Biochemist: Which surface of the target, a DUF3791 domain-containing protein from the FCB group, does this 79-residue minibinder cover?

The target is: MTYEQLDFTTYCIGLLACRLGMNQRDVYDKLKESSILDDYIVKAYEVLHTFSSDYIADDLLGYMKEKGVIE

The starting binder is: NKLYRLIIELQIKIQEEQDLSNEEFNILSRAITFAAKGNFKGKDSLKYLKKNTGESKKTIKKIAKAADEIIDKIKKLLQ

Folding the sequences together gives this model.
Amino acid sequence: MTYEQLDFTTYCIGLLACRLGMNQRDVYDKLKESSILDDYIVKAYEVLHTFSSDYIADDLLGYMKEKGVIE
Amino acid sequence: NKLYRLIIELQIKIQEEQDLSNEEFNILSRAITFAAKGNFKGKDSLKYLKKNTGESKKTIKKIAKAADEIIDKIKKLLQ
């Protein structure tokens, strides 16, 4: 894990907290429970960080819905 | 290797303990990322935040203290 992956992961948590009206803890717990945190966000930094915040948020929200951790 | 989970959990814990807003959490995370870039060998969160944010002196001091507490915990765990 690099500092860039850490930075991107906390950035994603903030984006989702805003979109879902949830606090950082609830977002983090859902991303950890679904494995999206470890298997997607951390690993996809090199690709995802080049996209807009709206694209990243929409993509992650869709994946969280697919995993069943949100409606 | 799950060091990033520990780091994020520490930031969330201090956010809850000190009632940090989402904006303050984002500033904290920037300070922690800077420390991570230096492999947690520095302890100058105050200098970094003064140089790299437009926040008030009160906010910068609050966040720098929180960041340095987290950095100290990380340094002990890496020993």
């Amino acid at each position: 894990m690099t500092y860039e992956q850490l930075d991107f992961t906390t950035y994603c948590i903030g984006l989702l907290a805003c979109r879902l009206g949830m606090n950082q803890r609830d977002v983090y717990d859902k991303l950890k429970e679904s494995s999206i945190l470890d298997d997607y966000i951390v690993k996809a930094y090199e690709v995802l960080h080049t996209f807009s915040s709206d694209y990243i948020a929409d993509d992650l929200l869709g994946y969280m819905k697919e995993k069943g951790v949100i409606e | 290797n799950k060091l990033y989970r520990l780091i994020i959990e520490l930031q969330i814990k201090i956010q809850e303990e000190q009632d940090l807003s989402n904006e303050e959490f984002n500033i904290l995370s920037r300070a922690i990322t800077f420390a991570a870039k230096g492999n947690f060998k520095g302890k100058d969160s105050l200098k970094y935040l003064k140089k790299n944010t437009g926040e008030s002196k009160k906010t910068i001091k609050k966040i720098a203290k929180a960041a340095d507490e987290i950095i100290d915990k990380i340094k002990k765990l890496l020993q």

Structural biologist: Binder helices 1 and 2 cover the target's N-terminus and a helical surface including L6, T10, I13 and Y28, with polar contacts to the target's Q24, R25, K32 and D38. However plausible, these structures and binding effects are computed, not measured. Each step edits the best design so far, the parent.

Biochemist: What do Y4F, S29G and Y48W do in step 1?

Structural biologist: The predicted effect is negative. In helix 1, F4 lacks tyrosine's hydroxyl and loses the hydrogen bond to target D38. In helix 2, G29 gives up serine's packing against target T10. Position 48, in helix 3, has no lasting target contact either way.

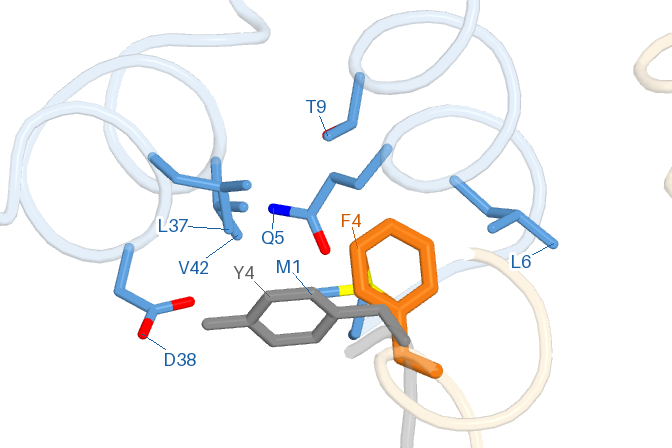
Y4F near target M1, L6 and D38, with the old side chain gray, the new one orange and target residues blue. Here and below, any dashes link polar atoms that lie close in one sampled model; the text follows the consensus of the predictions, so the two can differ.

Biochemist: Step 2 combines Y4F, Q15S, S29G and K41G. How does it fare?

Structural biologist: It is expected to be a much weaker binder. F4 and G29 lose those same contacts, and the short S15 in helix 1 drops glutamine's hydrogen bond to target Q24. Loop position 41 stays off the interface.

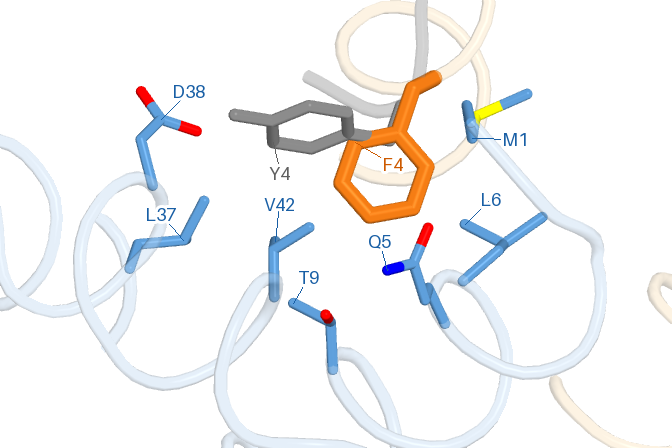
Y4F beside target M1, L6, D38 and V42.

Biochemist: And just Y4F and S29G, in step 3?

Structural biologist: The predicted effect is strongly negative. The binder cannot be placed reliably, so its new contacts are unknown, and neither edit can be blamed alone.

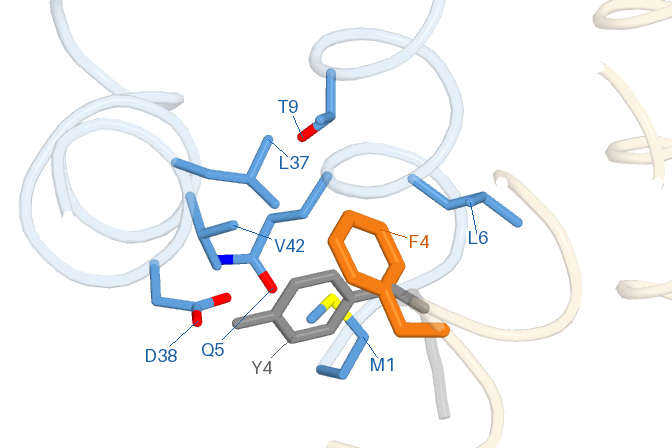
Y4F with target M1, T9 and D38.

Biochemist: What about Y4I, I8F, I12L and K37Y in step 4?

Structural biologist: A far weaker binder is expected, with no dependable binding geometry. In the parent's helix 1, I8 nestles among target L6, T9, T10, I13 and Y28, while I12 meets target Q24, R25 and Y28. A ring at position 8 may be too bulky, though the other edits could also matter.

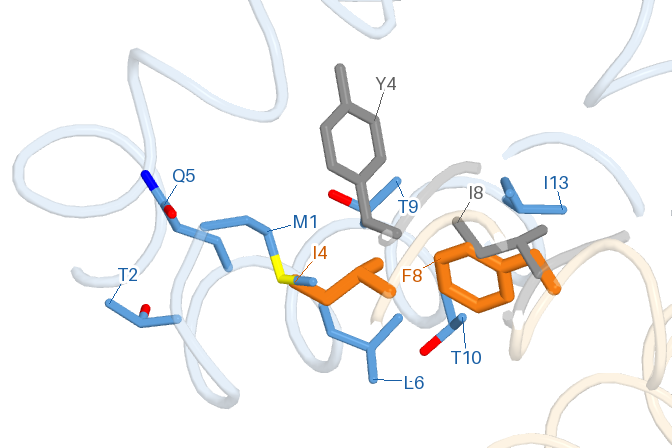
I8F and Y4I, overlaid on the parent's pose, near target M1, L6, T10 and I13.

Biochemist: Step 5 makes N22G and N26I in helix 2. What follows?

Structural biologist: A large negative effect is predicted, and the binder's placement becomes uncertain. The parent's N22 hydrogen-bonds to target Q24, while N26 has no regular partner. Those contacts alone don't explain the result.

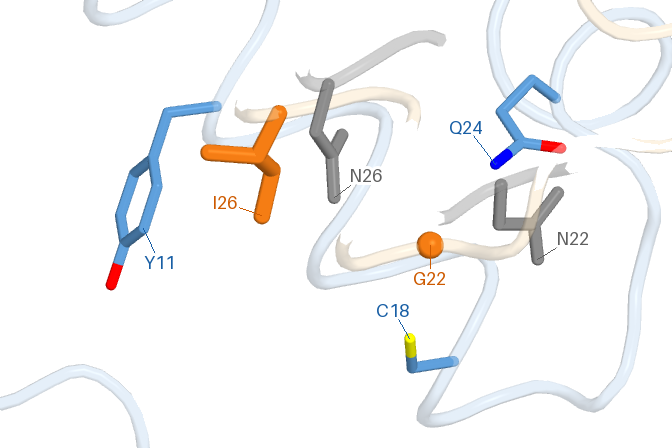
N22G and N26I with target Y11, C18 and Q24.

Biochemist: How do L3K, E9S and K37L do in step 6?

Structural biologist: This is expected to be a much weaker binder, and its orientation is unresolved. The parent's E9 hydrogen-bonds to target Y28 and pairs with target K32, its K37 rests against target Y3, and its L3 has no stable contact. Removing the charge at position 9 may contribute.

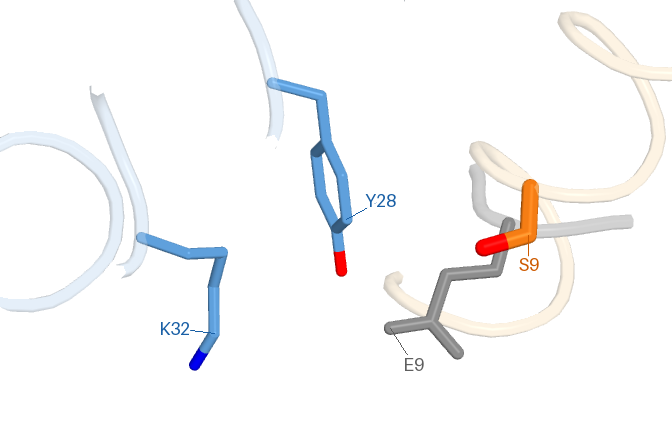
E9S beside target Y28 and K32.

Biochemist: And K2R with Q15K in step 7?

Structural biologist: The predicted effect is strongly negative. K15 retains the hydrogen bond and packing with target Q24, but R2 loses lysine's salt bridge to target D38, and binder I8 loses contact with target T10. Either loss might matter.

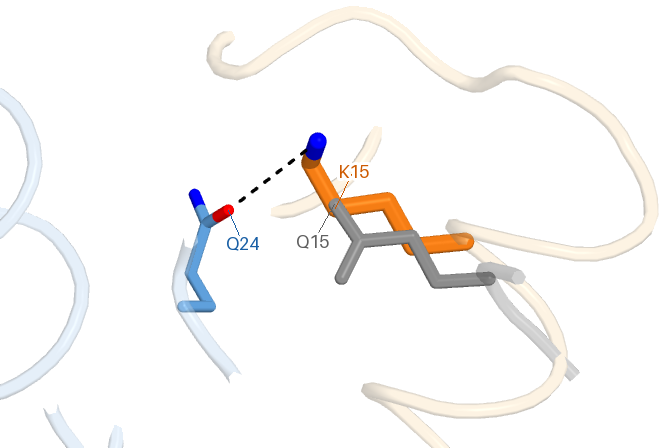
Q15K next to target Q24.

Biochemist: Step 8 pairs K13E with N22G. What happens?

Structural biologist: The predicted effect is positive, and both edits enter the parent. G22 gives up the hydrogen bond to target Q24, while position 13 in helix 1 only grazes target R25 before and after. Glutamate may suit that nearby positive charge better than lysine, but no new contact explains the gain.

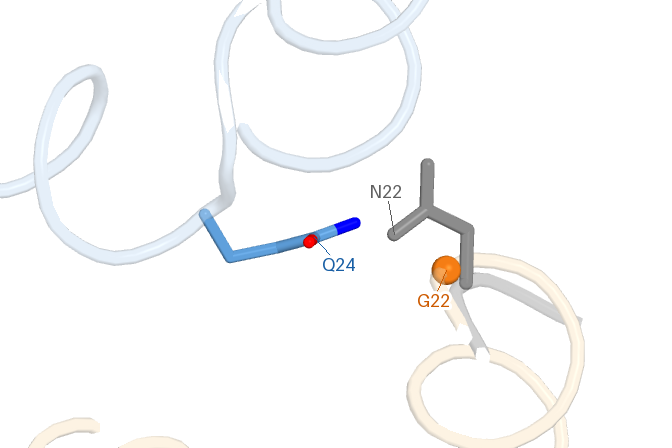
N22G next to target Q24.

Biochemist: What do Y4F and I27A do in step 9?

Structural biologist: They are expected to give a much weaker binder. F4 adds packing against target Q5, L6 and T9 but loses the bond to D38, and binder I8 slips from target T10 and I13. Position 27 lies outside the interface, so any cost there might involve the binder's fold.

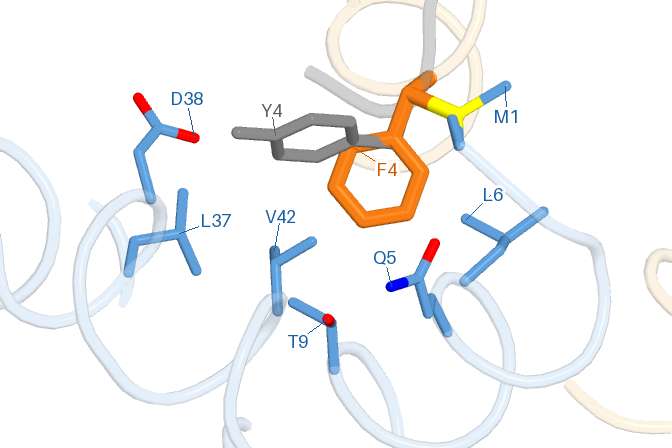
Y4F among target Q5, L6, T9 and D38.

Biochemist: And I7L, E16D and G22L in step 10?

Structural biologist: The predicted effect is negative and large. In helix 1, L7 still meets target L6, and D16 keeps the salt bridge to target R25. L22 now presses against target G14, while binder I8 loses target I13. The bulkier leucine or shorter acid may shift the helices.

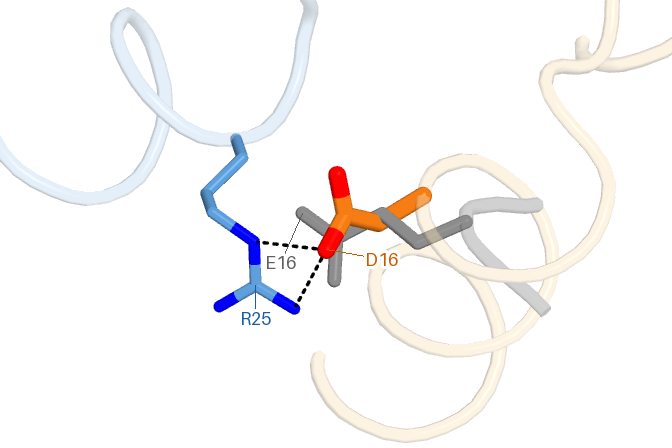
E16D beside target R25.

Biochemist: Step 11 brings Q15S, N26I and N39G. With what result?

Structural biologist: A stronger binder is expected, and it becomes the parent. Where N26 only brushes target G14, I26 lies against both Y11 and G14, a plausible hydrophobic gain. S15 loses its hydrogen bond to target Q24, but the backbone of binder L20 makes one. Binder Y4 moves from target D38 and V42 to T2 and Y3, and loop position 39 remains off the interface. G22 and I26, unfavorable together in step 5, now coexist, so context seems to matter.

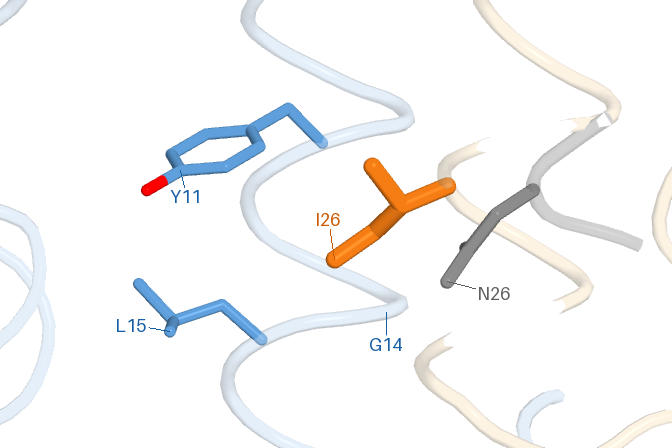
N26I with target Y11, G14 and L15.

Biochemist: How about I7Y and S29N in step 12?

Structural biologist: The predicted effect is strongly negative. Y7 keeps contact with target L6, but N29 merely leans on target T10, where this parent's serine forms a hydrogen bond. Binder Y4 also leaves target T2 and Y3. The larger side chains may crowd a close fit.

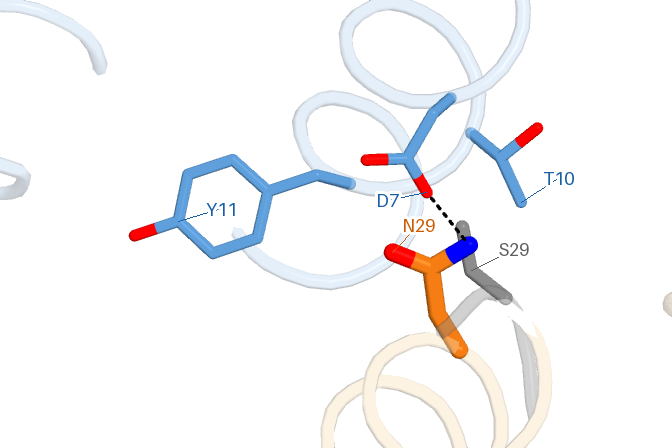
S29N near target D7, T10 and Y11.

Biochemist: What comes of N1S, Y4F, I26N and A36V in step 13?

Structural biologist: The variant is expected to be a weaker binder. Positions 1 and 4 both lose hydrogen bonds to the backbone of target M1, and N26 gives up target Y11. In helix 2, V36 loses alanine's packing and backbone hydrogen bond with target Y3. The cost could be shared.

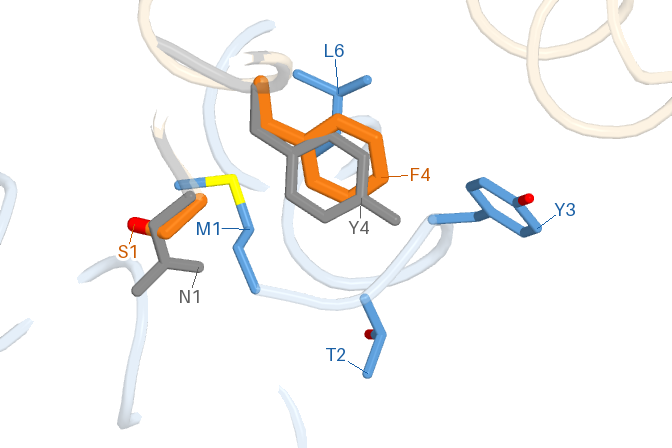
Y4F and N1S beside target M1, T2, Y3 and L6.

Biochemist: And N1S, R5E, S29G and A36V in step 14?

Structural biologist: Here the predicted effect is positive, and all four are carried forward. The contacts explain this poorly: E5 replaces a salt bridge to target D38 with a like charge, while S1, G29 and V36 lose hydrogen bonds to target M1, T10 and Y3, respectively. Binder Q11 does gain packing against target T10, perhaps because the helices settle differently.

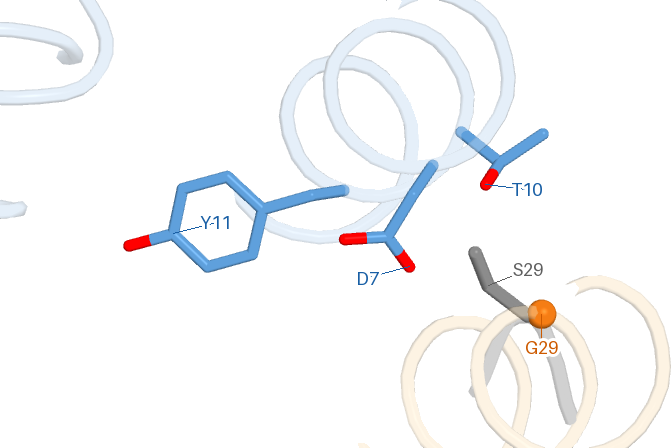
S29G near target D7, T10 and Y11.

Biochemist: Step 15 has Y4R, E13P, F25Y and K37R. How does it compare?

Structural biologist: It is expected to be a far weaker binder, with no trustworthy arrangement on the target. The parent's Y4 covers target M1, T2, Y3 and L6, and its F25 in helix 2 meets target T10, I13 and Q24. More polar replacements may suit these patches poorly, and proline may disrupt helix 1.

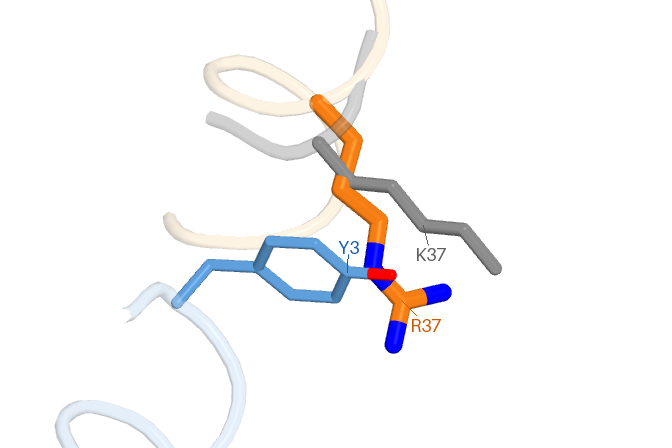
K37R, overlaid on the parent's pose, beside target Y3.

Biochemist: What about E16D, G22L and V36T in step 16?

Structural biologist: A strongly negative effect is predicted, and the complex is too uncertain to show new contacts. The parent's G22 sits close to target G14, A17, C18 and Q24, possibly leaving little room for leucine. As in step 10, though, G22L comes with E16D, so their effects can't be separated.

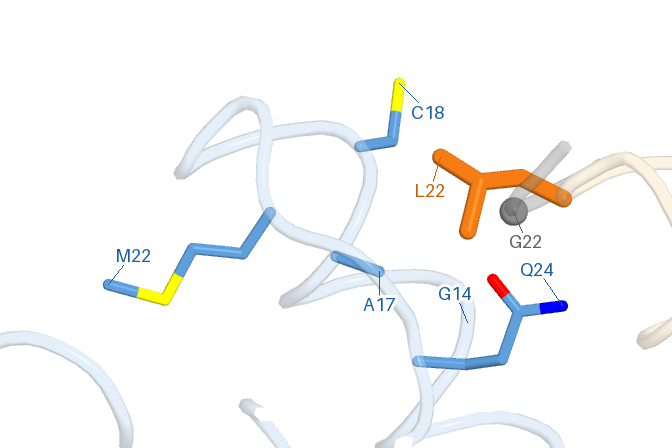
G22L among target G14, A17, C18 and Q24.

Biochemist: And E23R with T59I in step 17?

Structural biologist: The predicted effect is about neutral, so the parent stays. Position 23 in helix 2 only skims target C18 with either charge, and position 59 in helix 4 has no persistent target contact.

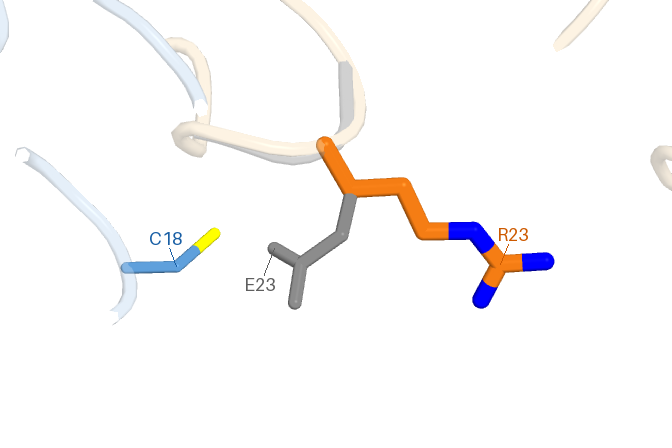
E23R next to target C18.

Biochemist: What do E16D and F25M do in step 18?

Structural biologist: They are expected to make a weaker binder. D16 keeps the salt bridge to target R25 but loses the packing against it. M25 holds target I13 and Q24, yet both it and binder Q11 lose target T10. The longer acid and the aromatic ring probably cover this surface better.

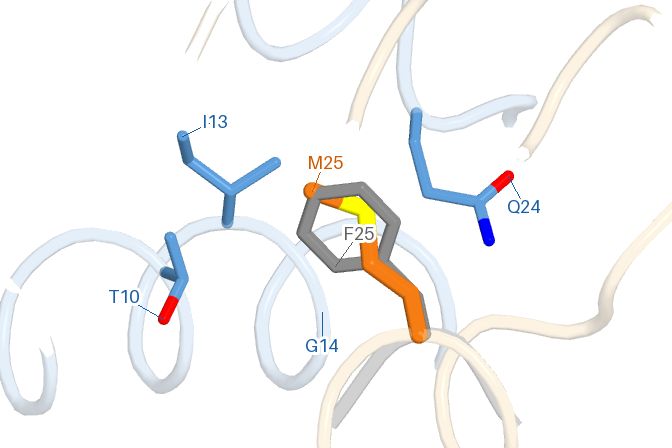
F25M with target T10, I13, G14 and Q24.

Biochemist: Which design comes out best overall?

Structural biologist: The one from step 14, expected to be a much stronger binder than the start. It carries N1S, R5E, K13E, Q15S, N22G, N26I, S29G, A36V and N39G.

Its sequence is: SKLYELIIELQIEISEEQDLSGEEFIILGRAITFAVKGGFKGKDSLKYLKKNTGESKKTIKKIAKAADEIIDKIKKLLQ

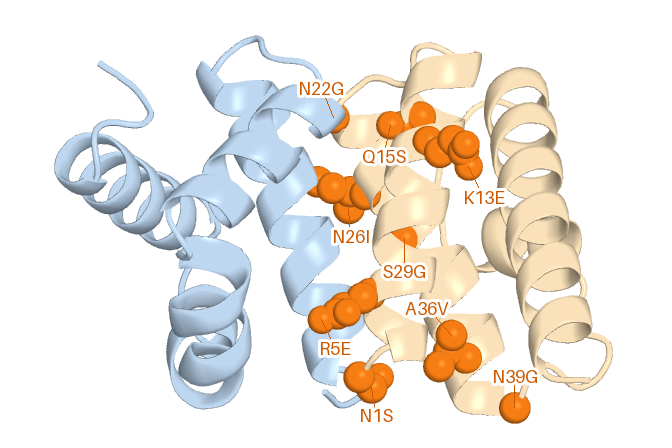
The final complex, with the target pale blue, the binder pale orange and side chains that differ from the start as orange spheres.

Biochemist: So what does this target want from a binder?

Structural biologist: The predictions favor hydrophobic faces on two helices. Helix 1 sets Y4 on the target's N-terminus, with I7, I8 and I12 spanning target L6 and Y28. Helix 2 puts aromatic F25 against target T10 and I13, aliphatic I26 against target Y11 and G14, and T33 and K37 against target Y3. Around these, binder E16 pairs with target R25, binder R30 pairs with target D7, and the backbone of binder L20 and S21 hydrogen-bonds to target Q24.

Small residues at binder positions 15, 22 and 29 fit the best design, though each also appears in unfavorable combinations. The predictions disfavor every variant that replaces Y4, shortens E16, changes I7 or F25, or puts leucine at position 22. Because those edits always come with others, they are patterns to avoid rather than established single-residue effects.